# Side-chain swaps in a minibinder against a PemK/MazF toxin

This site asks a binder to cover nonpolar side chains while accommodating the lysines, glutamates and asparagines that lie among them. It spans strands, loops and helices of the target, a PemK/MazF family toxin from a type II toxin-antitoxin system of Clostridia.

Target sequence: SKKPPLQNQRFKWWEHVTTNKHRQVLHGQIWFCDLGYNIGTEKNKMRPVLVMSNNKINNSEKVVVVCITDAKGKVNARCLPIQDSWFLLYSDTEDEEKQVISGRTIPASMHTYEFLDKDSMIQCEEIRAVSKARLDANRGCIGTLTPEDFNLVKGKFKRAYNL

Starting binder, 90 residues: DEDEAYEQLRRELLYVFVEFFFDEDNLPDNVDPEKMSEMLDLIEEIVDDRKENGRIGADDELFEEFVDMLKELFPDNEEEIDEMAEKLRQ

The predicted pose of the binder on its target:
């Protein structure tokens, strides 16, 4: 009998193994991430993070992210973030406990992010290098920022360390 | 506080790393992902070495290795890299 076509089987096997090690993660994507191992938080809590590293870096086993947290309590009376390095993201939640200010009206010029369960705050100073293994592969990328919002976030990020 | 200083150093090193790679046009076409991972690992080594030895000094071999790796990847940006490195040494 003839040998099976080894090249095709080896390429498929190799491709399959390689894609398991090098999950695609892209600049501007938001993923749930397990941050509990390294910072003393609950180990079973997943938190959203924004991928700040460009896609050439993202071909490695690691990505560089900034943390996203609950926005409640993090704005002034004008509904502006109280730190210059923070960027507010509105969800479409009607649950007032999940709103940055209970009963807030979202300005018509602001984008609403349906993948967020609550109004959220990007903290550009909370930068982390994380292994892709810490990203929730089952959910995958939960969304991306609009180009307009991401450009504003990049500006805040660049200014955070250029005193 | 000493713990805050180490976290600030990590943040500053990660910021420098990402800043040079923000603009996709600045990167070589076939940048080595293993080199990127090595640079991220080196940042953690620098932070860990400082915890053990107190602070980054003028002759910090790990930090100078990080700077050298940036210059290898961006040979046309030596002045910019030197300026950023000087800010981090302060």
């Amino acid at each position: 009998s003839k040998k099976p076509p080894l090249q095709n089987q080896r390429f498929k096997w190799w491709e399959h193994v390689t894609t398991n090690k090098h999950r695609q993660v892209l600049h501007g994507q938001i993923w749930f991430c397990d941050l509990g191992y390294n910072i003393g938080t609950e180990k079973n809590k997943m938190r959203p993070v924004l991928v700040m590293s460009n896609n050439k870096i993202n071909n490695s086993e690691k990505v560089v992210v900034v943390c996203i947290t609950d926005a409640k309590g993090k704005v002034n009376a004008r509904c502006l973030p109280i730190q210059d390095s923070w960027f507010l993201l509105y969800s479409d939640t009607e649950d007032e406990e999940k709103q940055v200010i209970s009963g807030r009206t979202i300005p018509a010029s602001m984008h609403t992010y349906e993948f967020l369960d609550k109004d959220s705050m990007i903290q550009c100073e909370e930068i982390r290098a994380v292994s892709k293994a810490r990203l929730d592969a089952n959910r995958g990328c939960i969304g991306t920022l609009t180009p307009e919002d991401f450009n504003l976030v990049k500006g805040k990020f660049k200014r955070a360390y250029n005193l | 506080d000493e713990d805050e200083a180490y976290e600030q150093l990590r943040r500053e090193l990660l910021y420098v790393f990402v800043e040079f790679f923000f603009d996709e046009d600045n990167l070589p076409d076939n940048v080595d992902p293993e080199k990127m991972s090595e640079m991220l690992d080196l940042i953690e080594e620098i932070v860990d070495d400082r915890k053990e030895n107190g602070r980054i000094g003028a002759d910090d071999e790990l930090f100078e290795e990080f700077v050298d790796m940036l210059k290898e990847l961006f040979p046309d940006n030596e002045e910019e890299i030197d300026e950023m490195a000087e800010k981090l040494r302060q």

All structures and binding outcomes here are computed, and none has been measured. Each variant is built on the best design so far and compared with it.

## Leu27Ala + Met36Ala

The binder's loop residue Leu27 rests against target Lys56 and hydrogen-bonds to it through its own backbone, while Met36 in helix 2 touches target Ile57. The double swap is predicted to be tolerated, with no advantage, so the starting design stays.

Both alanines keep these contacts, and binder Asp29 gains a salt bridge to target Lys56. The long side chains seem dispensable, though the new bridge may mask a cost.

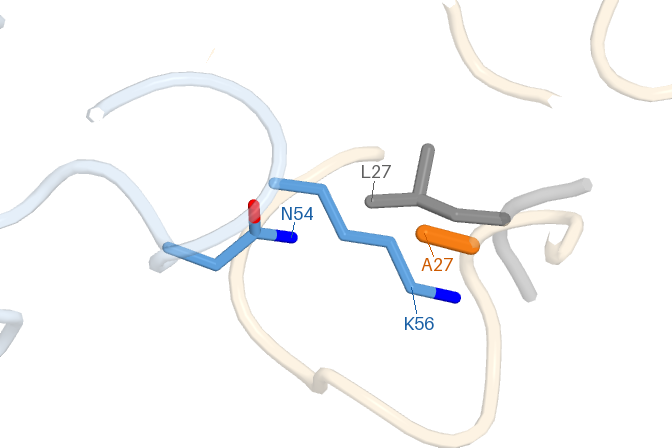
Leu27Ala, with the old side chain in gray, the new one in orange and target Asn54 and Lys56 in blue. In every panel, a dashed line is a polar contact in that particular model; the discussion ignores those that don't recur across predictions.

## Glu80Lys

Glu80, in binder helix 4, has no lasting contact with the target. Reversing its charge brings a predicted gain, and the swap is carried forward.

The lysine finds no steady partner either, so contacts do not explain the result. It may ease repulsion within this very acidic binder.

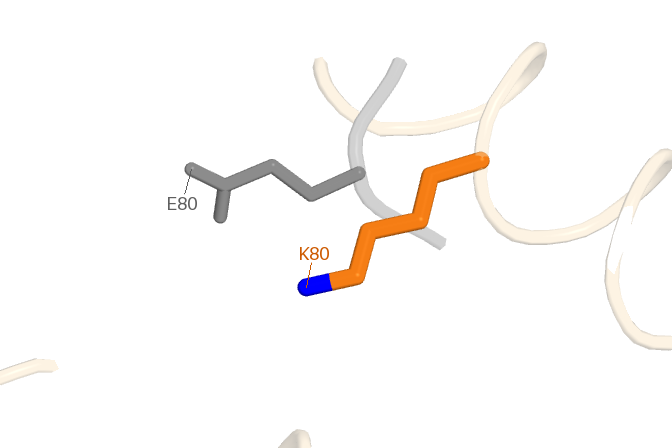
Glu80Lys, with no target residue near enough to draw.

## Leu40Ala

Leu40, in binder helix 2, lies against the target's strand residues Lys62 and Val64. With alanine, the design is far less likely to bind, by the model, and is set aside.

No reliable bound arrangement emerges. Alanine is probably too short to cover this nonpolar patch.

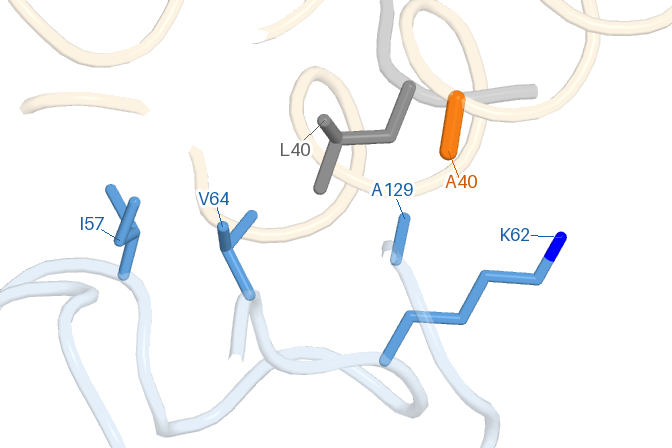
Leu40Ala with target Ile57, Lys62, Val64 and Ala129.

## Glu19His + Pro33Phe

Glu19 in binder helix 1 has no steady partner, while Pro33 in helix 2 meets target Asn59 and Ser60. Together the swaps are expected to reduce affinity, and neither is kept.

The histidine stays unengaged, and the phenylalanine touches target Lys56 and Asn59. A large aromatic ring may suit this polar edge poorly, but the two effects cannot be separated.

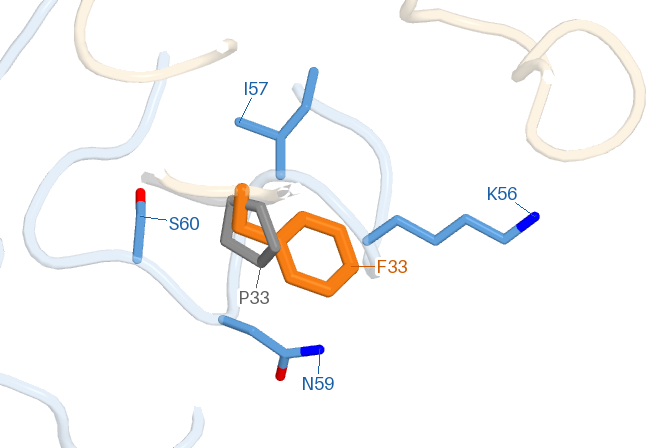
Pro33Phe with target Lys56, Ile57, Asn59 and Ser60.

## Tyr15Arg

In the best design so far, Tyr15 of helix 1 contacts target Ile127, Ala160 and Tyr161 and hydrogen-bonds to the backbone of target Glu125. Arginine gives a predicted loss and is dropped.

It retains only target Tyr161. Elsewhere, binder Phe17 reaches target Val64, and binder Glu24 hydrogen-bonds to the target's Asn55 backbone. A flexible, charged chain probably covers this nonpolar surface less well than a ring.

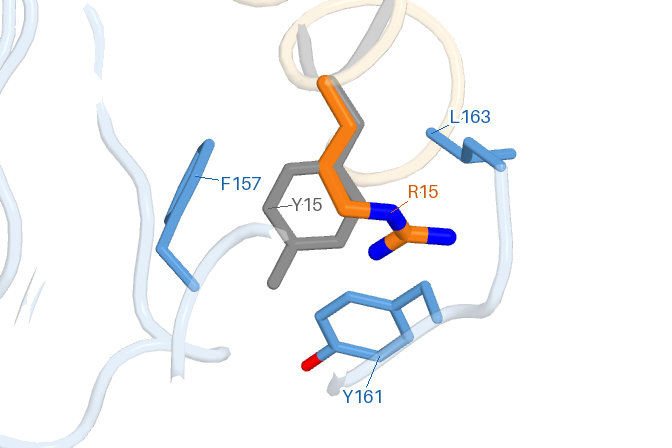
Tyr15Arg with target Phe157, Tyr161 and Leu163, the old binder overlaid on the new pose.

## Val31Leu

The binder's loop residue Val31 only grazes target Lys56. The swap is predicted to be damaging, so valine stays.

Leucine makes fuller contact with that lysine, which leaves the loss unexplained. Perhaps the loop's shape favors the smaller, branched valine.

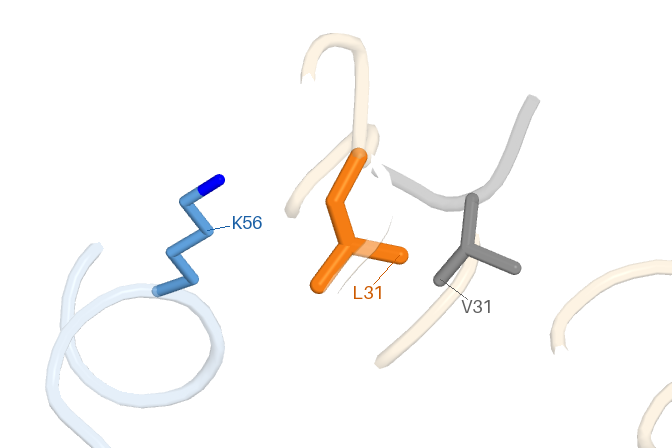
Val31Leu beside target Lys56.

## Glu24Leu

Glu24, in the same binder loop, brushes target Asn55. By the model, this variant is less likely to bind, and it is not retained.

Leucine settles against target His27 and Asn54, and binder Leu27 also reaches that asparagine. The added contact may cover polar groups without offering them hydrogen bonds.

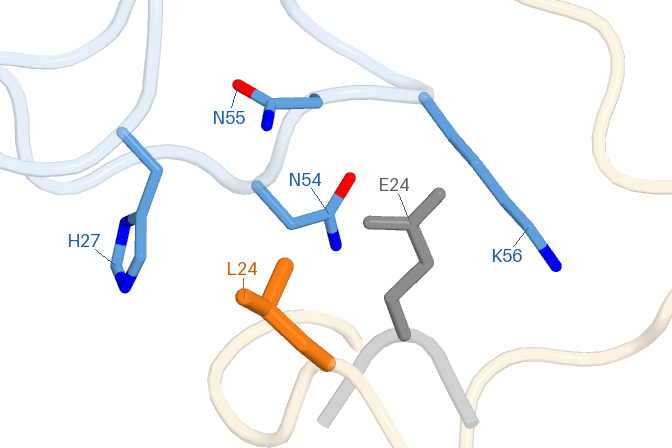
Glu24Leu with target His27, Asn54, Asn55 and Lys56.

## Arg10Asp + Pro33Ala

Arg10 in binder helix 1 makes no persistent target contact, and Pro33 sits against target Asn59 and Ser60. The pair is predicted to be advantageous, and both swaps join Glu80Lys.

The aspartate remains unengaged, and the alanine just skims target Lys56. Binder Glu44 gains a salt bridge to target Lys62, and binder Phe17 meets target Val64. Meanwhile, binder Phe22 and Leu40 leave target Phe157 and Lys62, respectively. A resettling of the interface may explain the gain, but neither swap can take the credit alone.

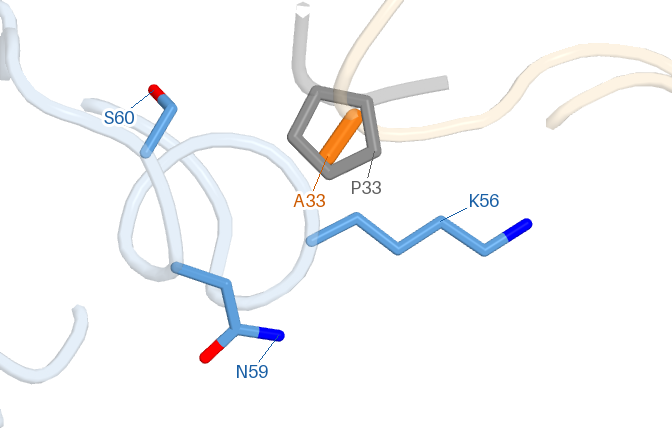
Pro33Ala with target Lys56, Asn59 and Ser60.

## Tyr15Asp

Binder Tyr15 now nestles among target Phe157, Lys158, Tyr161 and Leu163, hydrogen-bonding to the lysine's backbone. Aspartate causes a large predicted loss and is discarded.

The model cannot place this binder with confidence. A short carboxylate probably leaves the nonpolar surface uncovered and is costly to remove from water.

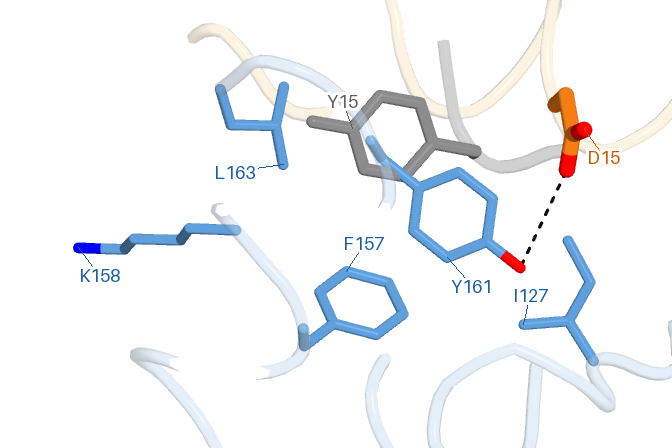
Tyr15Asp with target Ile127, Phe157, Lys158, Tyr161 and Leu163.

## Glu19Val

Binder Glu19 now makes glancing contact with target Lys158. Valine leaves predicted affinity about the same and is not adopted.

It contacts target Phe157, Tyr161 and Leu163, and binder Tyr15 and Val16 also gain partners. However, binder Glu12 loses target Tyr161 and Leu163, and binder Tyr15 loses its hydrogen bond. These changes plausibly cancel.

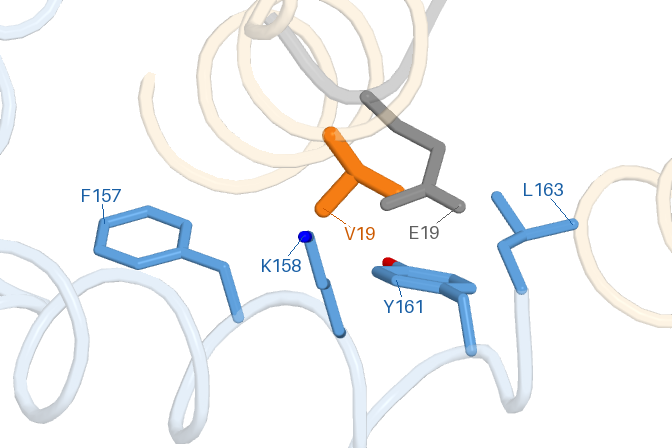
Glu19Val with target Phe157, Lys158, Tyr161 and Leu163.

## Glu7Met

Glu7, early in binder helix 1, has no stable target partner. Methionine is expected to reduce affinity sharply, so glutamate remains.

The methionine has no partner either, yet binder Glu12 loses target Tyr161 and Leu163, and binder Tyr15 loses its hydrogen bond. An indirect shift of the helix is possible. Glu19Val tolerates the same losses, though with new contacts in exchange, so they are at most a partial explanation.

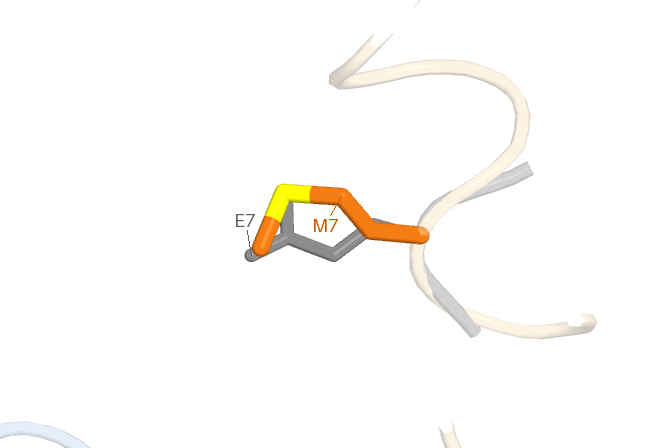
Glu7Met, with the old binder overlaid on the new pose and no target residue near enough to draw.

## Phe22Tyr

The binder's loop residue Phe22 leans on target Met52 and Lys154. Tyrosine is predicted to be tolerated without benefit, and phenylalanine stays.

The new ring keeps target Lys154 and trades Met52 for His27. This partly polar spot apparently has room for a hydroxyl.

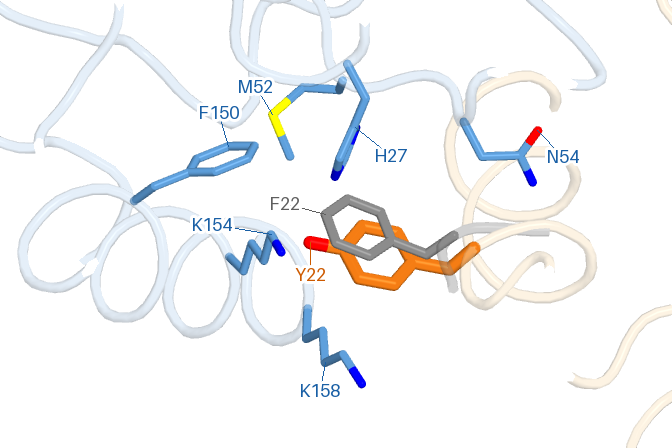
Phe22Tyr with target His27, Met52, Asn54, Phe150, Lys154 and Lys158.

## Tyr15Met + Lys87Ser

Binder Tyr15 engages target Phe157, Lys158, Tyr161 and Leu163, and Lys87 in binder helix 4 touches that same leucine. The pair is predicted to be severely damaging and is dropped.

Methionine keeps only target Tyr161, and serine has no steady contact. Binder Glu12 and Phe17 lose contacts, while Phe22 and Leu40 gain some. Losing the ring and its hydrogen bond is a likely cause, consistent with the other Tyr15 swaps, though Lys87Ser may contribute.

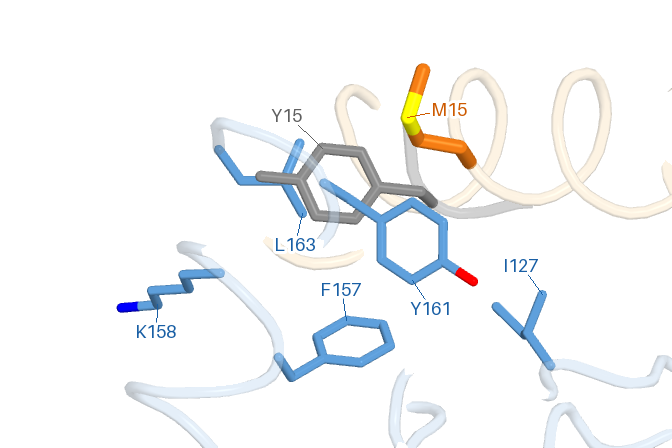
Tyr15Met with target Ile127, Phe157, Lys158, Tyr161 and Leu163.

## Ser37Leu

Ser37, in binder helix 2, scarcely reaches target Ser60. Leucine is expected to enhance affinity and is carried forward.

It spans target Ile57, Ser60, Glu61 and Lys62. The longer chain probably fills spare room, extending the nonpolar face one helical turn from binder Leu40.

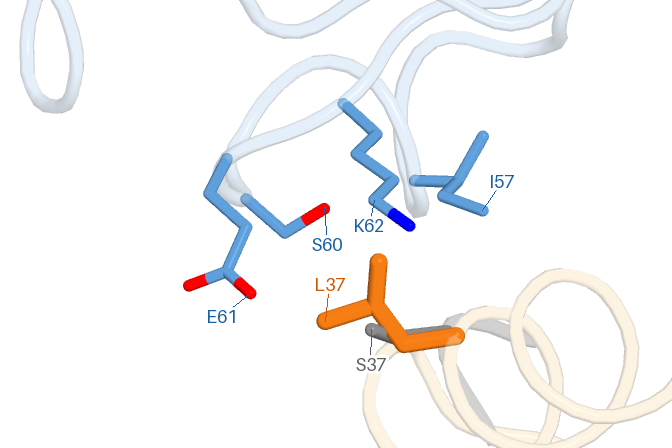
Ser37Leu with target Ile57, Ser60, Glu61 and Lys62.

## Asp32Ser

The binder's loop residue Asp32 lightly touches target Lys56. By the model, the variant is about as likely to bind, so aspartate is retained.

Serine makes the same marginal contact, suggesting that the negative charge here contributes little.

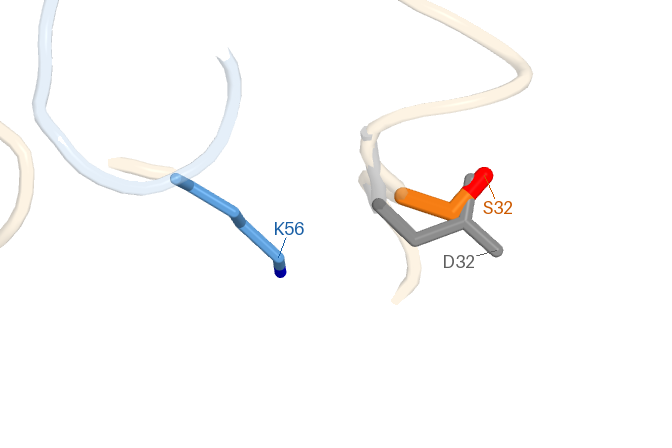
Asp32Ser beside target Lys56.

## Leu14Ile

Leu14, in binder helix 1, lies across the target's strand residues Ile127, Arg128 and Ala129. Its isomer brings a predicted loss and is not kept.

Isoleucine touches the same residues, but binder Arg11 shifts its packing from target Glu126 to Ile127. Binder Tyr15 also loses its hydrogen bond, and binder Glu24 leaves target Asn55. Branching closer to the backbone may alter how the helix sits.

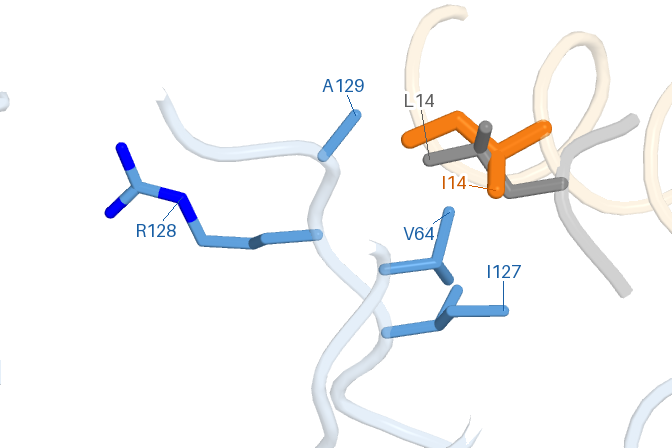
Leu14Ile with target Val64, Ile127, Arg128 and Ala129.

## The resulting design

The best design overall carries Arg10Asp + Pro33Ala + Ser37Leu + Glu80Lys. By the model it is far more likely to bind than the start, and its interface is confidently predicted.

Final sequence: DEDEAYEQLDRELLYVFVEFFFDEDNLPDNVDAEKMLEMLDLIEEIVDDRKENGRIGADDELFEEFVDMLKELFPDNEEKIDEMAEKLRQ

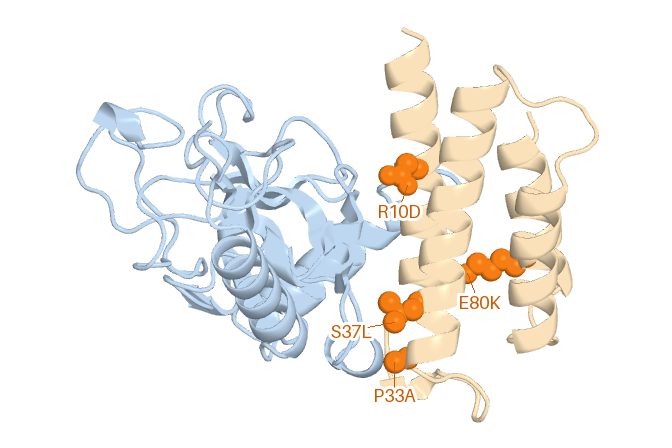
The final complex, with the target in pale blue, the binder in pale orange and side chains that differ from the start as orange spheres.

## What this target wants from a binder

On binder helix 1, the predictions favor tyrosine at position 15, with its ring against target Phe157 and Tyr161 and a hydrogen bond to the target's Lys158 backbone. They prefer leucine to isoleucine at position 14, over target Ile127 to Ala129. On helix 2, they favor leucines at 37 and 40, covering the area around target Ile57 and Val64.

Binder Phe17 and Val18 extend this nonpolar face. Salt bridges border it, from binder Arg11 to target Glu126 and from binder Asp41 and Glu44 to target Lys62. These roles rest on modelled contacts alone, since no swap tests them.

Binder positions 19, 22, 27, 32 and 36 each tolerate some change. The predictions disfavor charge at 15, alanine at 40, and leucine at loop positions 24 and 31, where added contact with the polar rim comes with a predicted loss. They also favor keeping glutamate over methionine at 7, so a residue with no target contact is not necessarily free to change.